The target is a DUF1257 domain-containing protein from a Chloroflexota bacterium.

Target sequence: MSHFTRVRTQFRDLDRMRTALVDLGYTVEEGAVRGYQGRQEKADIVVRTDTDFDIGFRREGESVIMVGDFWGLRINRSEFLQQVTQRYAYLTVSEQAAANGWQMTTEEVQEDGSIRLVMQRWA

Starting nanobody, numbered sequentially along the chain: QVQLQESGGGLVQAGGSLRLSCKASGIPFNTYVPTWYRQAPGKERELVALIFLSGTSATVDSVKGRFTISRDNVQNTVYLEMNNLKPEDTAVYYCNAQNLLTDEDYWGQGTQVTVSS

Structure prediction before any mutation:
Amino acid sequence: MSHFTRVRTQFRDLDRMRTALVDLGYTVEEGAVRGYQGRQEKADIVVRTDTDFDIGFRREGESVIMVGDFWGLRINRSEFLQQVTQRYAYLTVSEQAAANGWQMTTEEVQEDGSIRLVMQRWA
Amino acid sequence: QVQLQESGGGLVQAGGSLRLSCKASGIPFNTYVPTWYRQAPGKERELVALIFLSGTSATVDSVKGRFTISRDNVQNTVYLEMNNLKPEDTAVYYCNAQNLLTDEDYWGQGTQVTVSS
Repeated sequence: MSHFTRVRTQFRDLDRMRTALVDLGYTVEEGAVRGYQGRQEKADIVVRTDTDFDIGFRREGESVIMVGDFWGLRINRSEFLQQVTQRYAYLTVSEQAAANGWQMTTEEVQEDGSIRLVMQRWA
Repeated sequence: QVQLQESGGGLVQAGGSLRLSCKASGIPFNTYVPTWYRQAPGKERELVALIFLSGTSATVDSVKGRFTISRDNVQNTVYLEMNNLKPEDTAVYYCNAQNLLTDEDYWGQGTQVTVSS
């Protein structure tokens, strides 16, 4: 029996998800997710780590599932998903803003590291 | 059963201030992007401000420096601080919460802001 964990997610746009992962600094490929003792599982997105263990995302029907052998990974699953979700949300808003003629620019970086953005009409 | 309830609207003279609140129930805000919109009579609904879970926020340039969006995750509430109000800010202000992973969204009923000259 595999140690792979499969988690249903709310993600639906794999291309945006791929972009979010690259923006966060991950190496992203297609193919097989590597797990404990050389076990593998196919995924549409494979996130390579600095270990022999990968994180995968696979569409199953309308759902995107996350697959990984998290026993062997050095990544907290919940923190990882939160980071991906936040970047995905930012990319979604940025795309929607651009489609409506808005450009987001940085006005100020706050003391706590958060960013104040301004949306401007670029005509 | 998701509910968004705006409050804090009212009548104020130009140069004045108001704070709008949007309290959410039935959703955790962690996968949603709370957003304020406004709609003046005879105009289309327009974006005003939004805020991400991280605290990163965005406002449209027409209210830059006058409006600030913030969130209180304990109270599950989002605020819009409106300063130096102008008559052109007169509108019904709506709270929206969109789950950008699923395109699911919810709207409040709106709160009227009227700025007299």

All structures and binding effects described here are predicted by computation; none has been measured in a laboratory.

## Mutant 1: Ala58Pro + Asn99Ser

The binder's Ala58, in CDR2, packs against target Leu117 and Met119, while Asn99, in CDR3, only grazes target Gln10. The double mutant ranks far lower than the starting design and has no reliably predicted binding arrangement. Ala58 lies between residues that hydrogen-bond, backbone to backbone, with a target strand, and proline could distort this pairing. Either mutation may contribute, however.

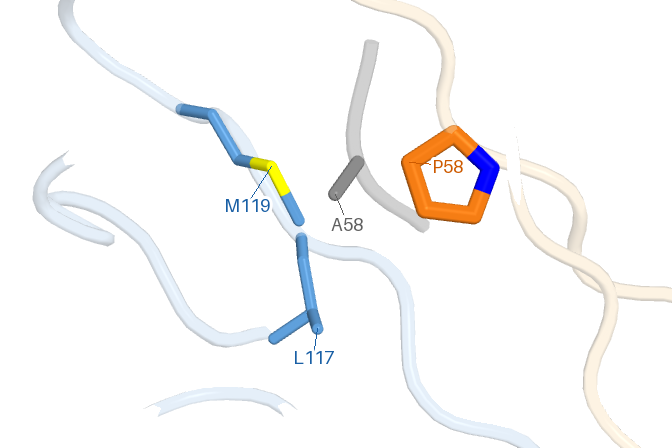
Ala58Pro beside target Leu117 and Met119, with the old side chain gray, the new one orange and target residues blue. Only one of the repeated predictions is pictured each time, with dashes for its possible hydrogen bonds; the text follows the consensus of the predictions, so the two can differ.

## Mutant 2: Ser57Thr

Ser57 in CDR2 forms backbone hydrogen bonds with target Ile115 and Leu117. The threonine mutant ranks about level with the starting design, which stays the best so far. The same bonds form, as expected for contacts that do not use the side chain.

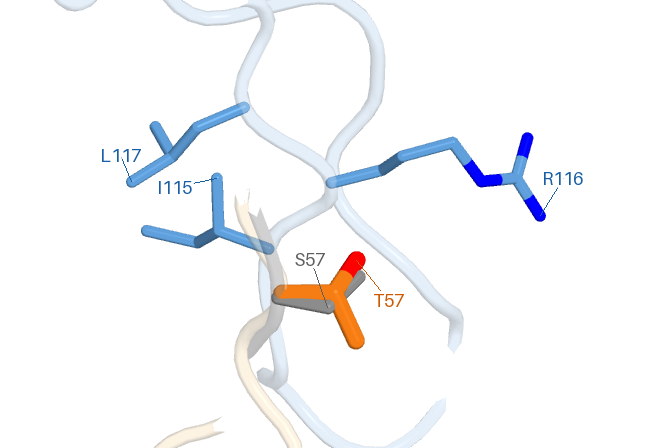
Ser57Thr with target Ile115, Arg116 and Leu117.

## Mutant 3: Gly55Gln

Gly55 in CDR2 brushes target Ser114 and Ile115. Glutamine leaves the ranking essentially unchanged and is not kept. It touches these residues just as lightly, and a new contact between binder Val33 and target Val93 brings no evident benefit.

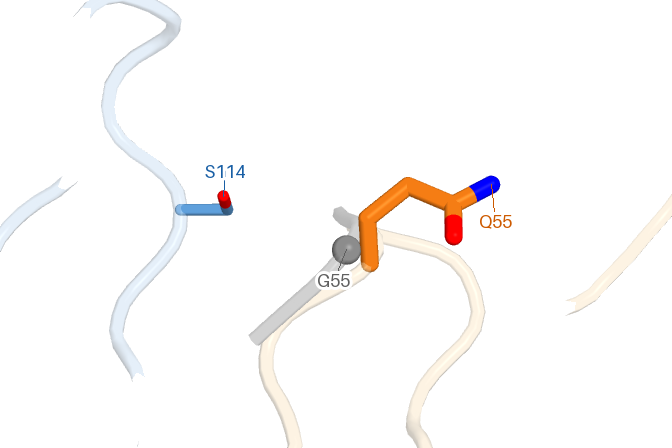
Gly55Gln near target Ser114.

## Mutant 4: Ala58Asn + Leu100Ile

Ala58 rests on the target strand at Leu117 and Met119, and CDR3's Leu100 rests on a target helix at Ala89 and Thr92. Changed together, they give a design that ranks much lower, with no dependable model of the complex. Asparagine may be too polar for its hydrophobic neighbors, or isoleucine's branch near the backbone may fit the helix poorly. This mutant cannot separate the two.

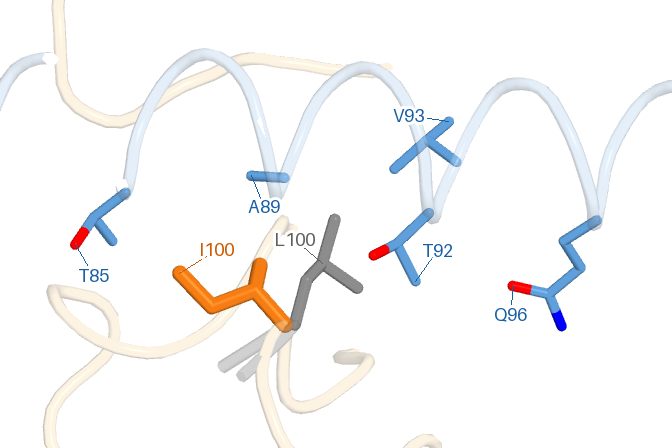
Leu100Ile with target Thr85, Ala89, Thr92, Val93 and Gln96.

## Mutant 5: Gly55Ala

This mutation adds a methyl group where the binder's glycine skims target Ser114 and Ile115. The ranking hardly moves, so glycine stays. Alanine makes the same faint contacts, suggesting that glycine's flexibility is not essential here.

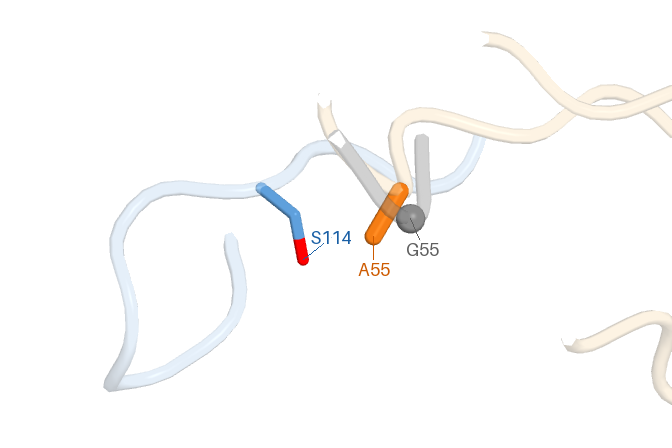
Gly55Ala near target Ser114.

## Mutant 6: Thr59Pro

The backbone of CDR2's Thr59 hydrogen-bonds to that of target Leu117 and Met119. With proline, the design ranks far lower, and its placement on the target becomes uncertain. Proline has no amide hydrogen to donate and restricts the backbone's shape, so it probably breaks the strand pairing. Here a single mutation is responsible, which points to this segment as an anchor.

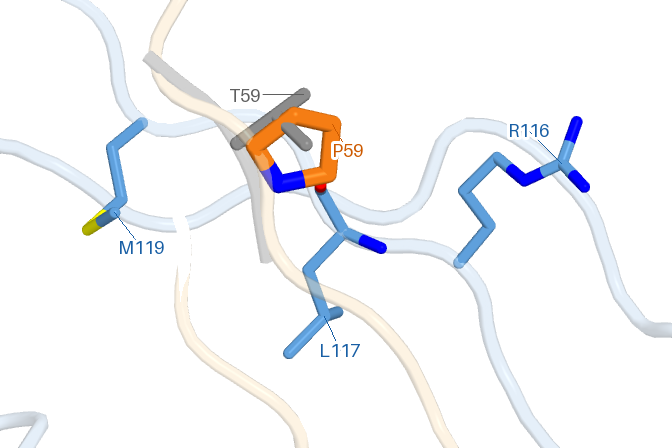
Thr59Pro, overlaid on the earlier design's pose, with target Arg116, Leu117 and Met119.

## Mutant 7: Thr31Ser + Ala58Pro

Thr31 in CDR1 has no lasting contact with the target, whereas Ala58 packs on target Leu117 and Met119. This pair ranks far below the best design so far and yields no trustworthy complex. Ala58Pro has now accompanied two different, mild-looking mutations with the same result, making it the likely cause, though it is not tested alone.

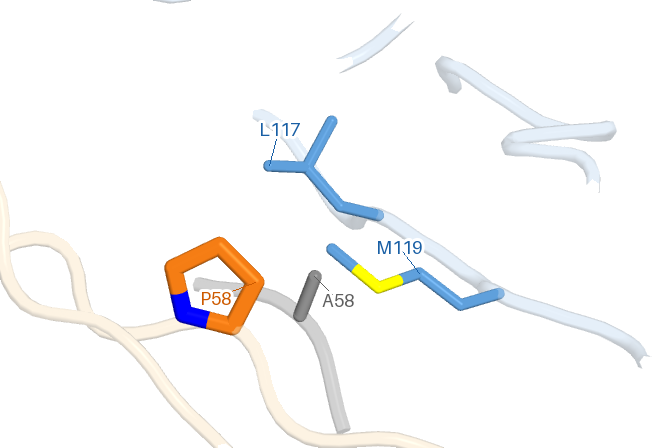
Ala58Pro with target Leu117 and Met119.

## Mutant 8: Asn99Phe

The binder's Asn99 makes only glancing contact with target Gln10. Phenylalanine ranks about the same, and the starting design remains the best so far. The ring finds no steady partner on the target, so the original contact apparently contributes little.

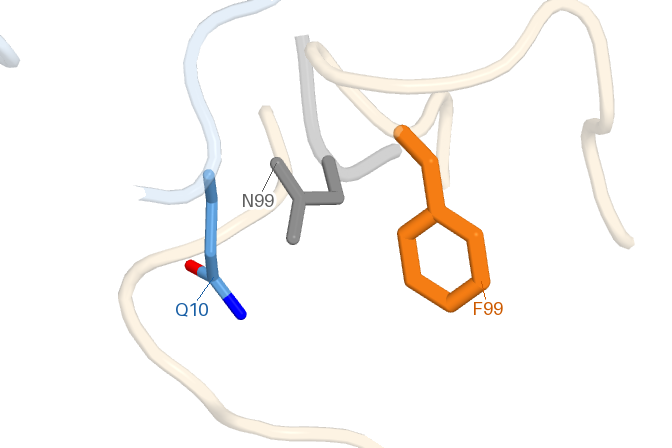
Asn99Phe near target Gln10.

## Mutant 9: Asn99His + Leu100Pro

In CDR3, Asn99 lies at the edge of target Gln10, and Leu100 packs against target Ala89 and Thr92. The mutant ranks higher and becomes the best design so far, carrying both mutations forward.

His99 still only grazes Gln10, while Pro100 packs on Ala89 and makes a backbone hydrogen bond to Thr92. Elsewhere, binder Val33, Leu47 and Leu50 gain contacts with target Val93, Trp102 and Met119, respectively. Binder Phe52 loses its contact with Ala89, and Thr56 its hydrogen bond to target Ile115. Proline may stiffen the loop in a shape that suits the helix, but the credit belongs to the pair.

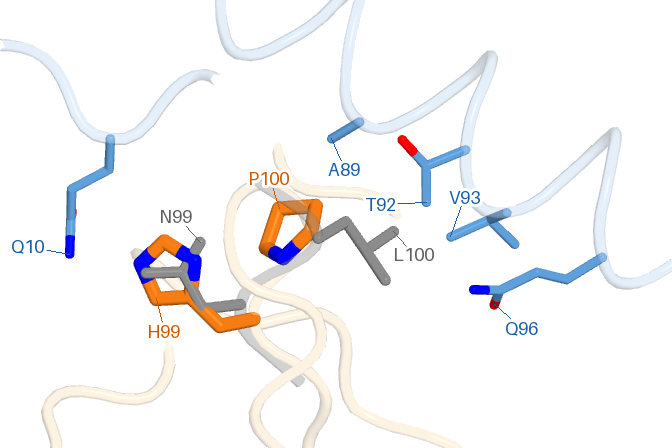
Asn99His + Leu100Pro with target Gln10, Ala89, Thr92, Val93 and Gln96.

## Mutant 10: Ser57Thr

In the updated design, binder Ser57 still pairs with the backbone of target Ile115 and Leu117. Threonine ranks neither higher nor lower and is set aside. The hydrogen bonds persist, and the extra methyl group adds no contact.

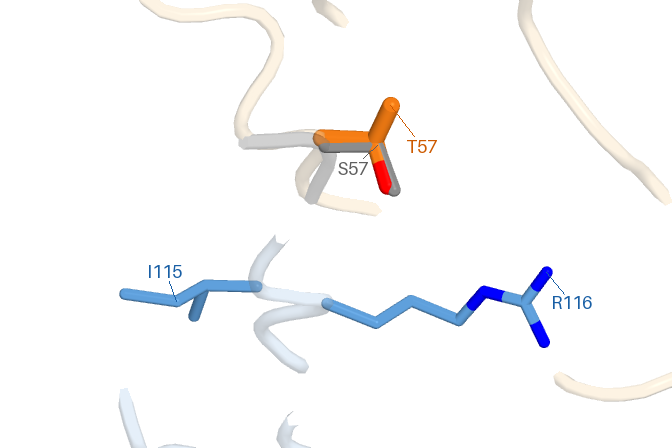
Ser57Thr with target Ile115 and Arg116.

## Mutant 11: Ala58Lys + Thr59Leu

Both binder residues face target Leu117 and Met119, Ala58 through packing and Thr59 through backbone hydrogen bonds. The result ranks much lower, and no convincing complex is predicted. Leucine can still make backbone hydrogen bonds, so suspicion falls more on the long, charged lysine in a hydrophobic spot. Every replacement tried at 58 is larger than alanine, which fits a shortage of room, although each comes with a second mutation.

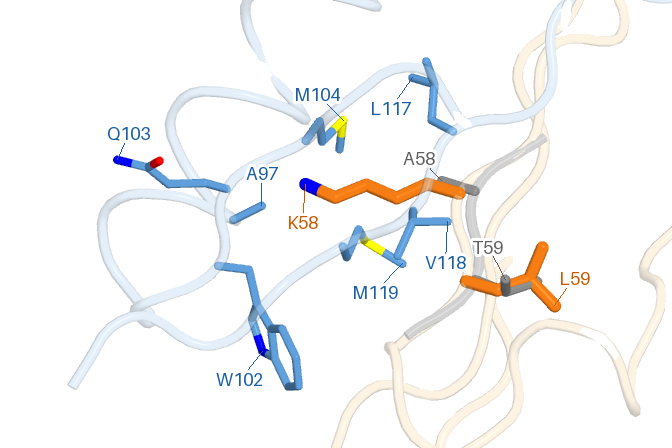
Ala58Lys + Thr59Leu, overlaid on the earlier design's pose, with target residues including Trp102, Met104, Leu117 and Met119.

## Mutant 12: Gln98Phe

Gln98 in CDR3 hydrogen-bonds to Gln96 on the target helix. Phenylalanine ranks higher and is carried forward into the new best design so far.

The ring packs against target Thr92, Val93 and Gln96. Binder Pro100 also gains packing on Thr92, while Leu53 loses a contact with target Ala89. Covering this partly nonpolar surface is probably worth more than the old hydrogen bond, since an exposed polar group can bond to water instead.

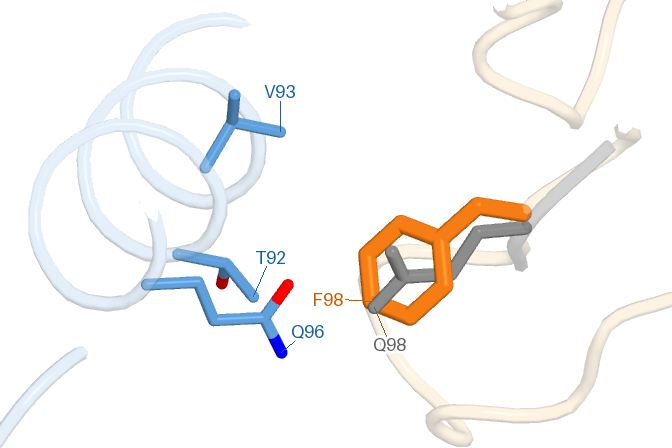
Gln98Phe with target Thr92, Val93 and Gln96.

## Mutant 13: Asp105Gln

Asp105, late in CDR3, makes no consistent contact with the target. Removing its charge leaves the rank much as it was, and the mutation is dropped. Glutamine does not engage the target either.

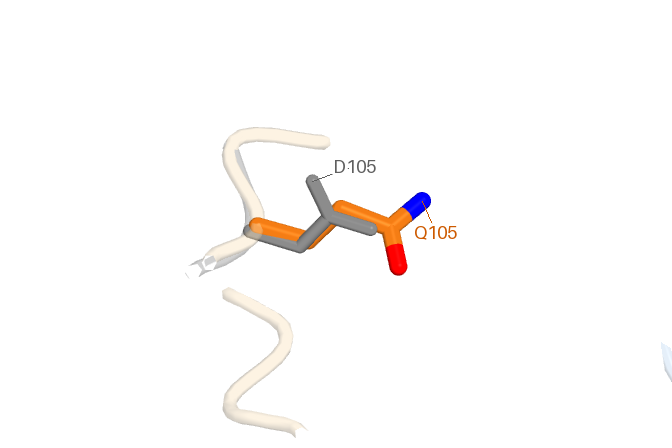
Asp105Gln, with no target residue close enough to draw.

## Mutant 14: Gly55Leu

The binder's Gly55 sits just within reach of target Ser114 and Ile115. With leucine the design ranks lower, so glycine is retained.

Leu55 packs on Ser114 and forms a backbone hydrogen bond with Ile115, but binder Phe98 loses its contact with target Val93. Alanine and glutamine, tried on the starting design, touched only lightly and were neutral. Leucine's closer engagement may shift the binder at the expense of the helix contact. A mutation can gain contacts locally and still cost more elsewhere.

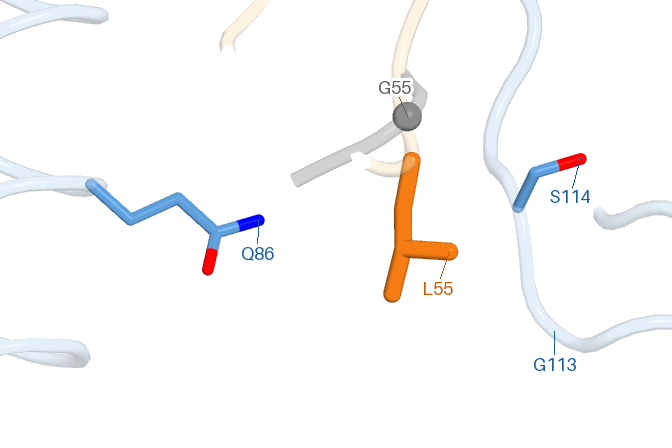
Gly55Leu with target Gln86, Gly113 and Ser114.

## Mutant 15: Asp103Glu

Asp103 in CDR3 only just reaches target Thr92 and Gln96. The glutamate mutant ranks higher and takes over as the best design so far.

Glu103 forms a salt bridge with target Arg16, packs on Thr92 and hydrogen-bonds to Gln96, although binder Pro100 gives up its packing on Thr92. The charge is unchanged, so reach is the likely explanation: one more methylene group brings the carboxylate to partners that aspartate could not engage well.

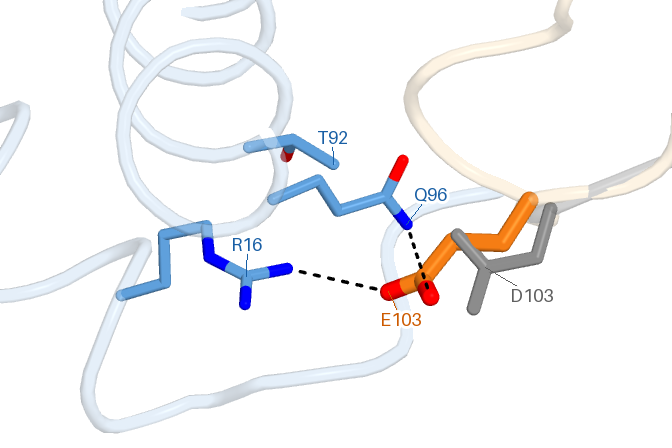
Asp103Glu with target Arg16, Thr92 and Gln96.

## Mutant 16: Ser54Asp

Ser54 in CDR2 lightly touches target Gln86. Aspartate ranks on a par with it and is not adopted. It packs against Gln86, while binder Thr102 loses packing on target Arg12, and the two changes may offset each other.

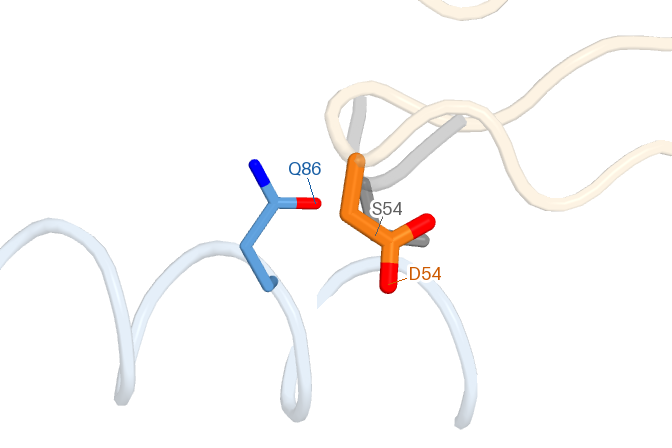
Ser54Asp beside target Gln86.

## Mutant 17: Ser57Thr

With CDR3 further altered, binder Ser57 keeps its backbone bonds to target Ile115 and Leu117. Threonine again makes no real difference to the ranking, and serine stays. The bonds survive, binder Leu53 regains target Ala89, and Thr102 loses target Arg12. Across three backgrounds, the two side chains appear interchangeable.

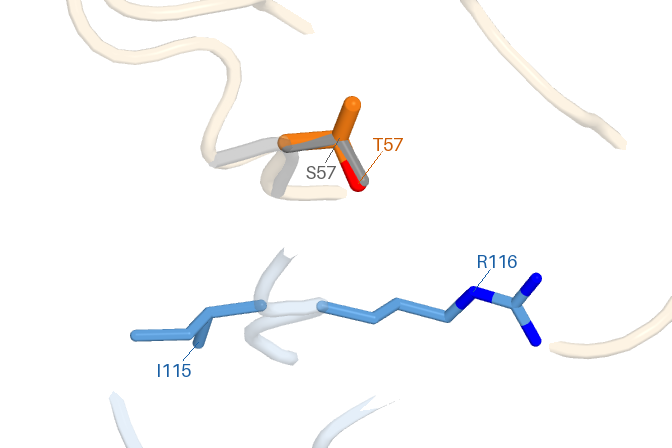
Ser57Thr next to target Ile115 and Arg116.

## Mutant 18: Asn30Ser

Asn30 in CDR1 has no stable contact with the target. The mutant ranks about the same and is not kept. Serine likewise stays clear of the interface.

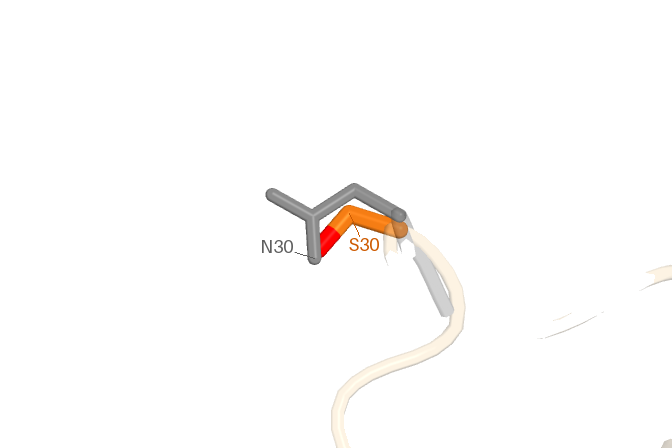
Asn30Ser, with no target residue near enough to show.

## What the target wants

The best design overall is mutant 15, which carries Gln98Phe + Asn99His + Leu100Pro + Asp103Glu. It ranks far higher than the starting nanobody, and its interface is predicted with confidence.

Final sequence: QVQLQESGGGLVQAGGSLRLSCKASGIPFNTYVPTWYRQAPGKERELVALIFLSGTSATVDSVKGRFTISRDNVQNTVYLEMNNLKPEDTAVYYCNAFHPLTEEDYWGQGTQVTVSS

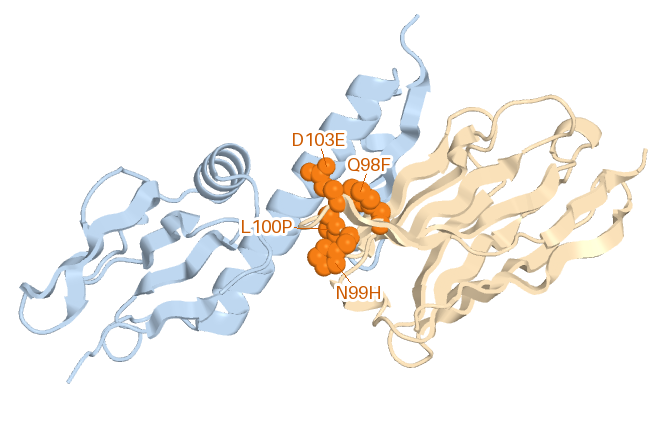
The whole final complex, with the target pale blue, the binder pale orange and the side chains that differ from the start as orange spheres.

The predictions favor a binder that pairs with the target strand from Ile115 to Met119 through the backbone of Ser57, Thr59 and Asp61. Serine and threonine serve equally at 57, while 58 appears to need a small nonpolar side chain. Binder Leu47, Leu50, Thr56 and Val60 pack around this pairing, against target Trp102, Ile115, Leu117 and Met119. These supporting positions were not varied, so their roles rest on the modelled contacts.

Along the target helix from Thr85 to Gln96, the predictions favor hydrophobic cover from binder Val33, Leu50, Phe52 and Leu101, and all the improvements come from CDR3. They favor an aromatic ring at 98, histidine and proline together at 99 and 100, and an acid at 103 long enough to reach target Arg16. In the final model, binder His99 and Thr102 also hydrogen-bond to target Gln10 and Arg12, respectively.

The predictions disfavor proline at binder position 59, leucine at 55 and, less certainly, anything larger than alanine at 58. The changes tried at 30, 54 and 105, at or beyond the rim of the interface, offer no predicted gain.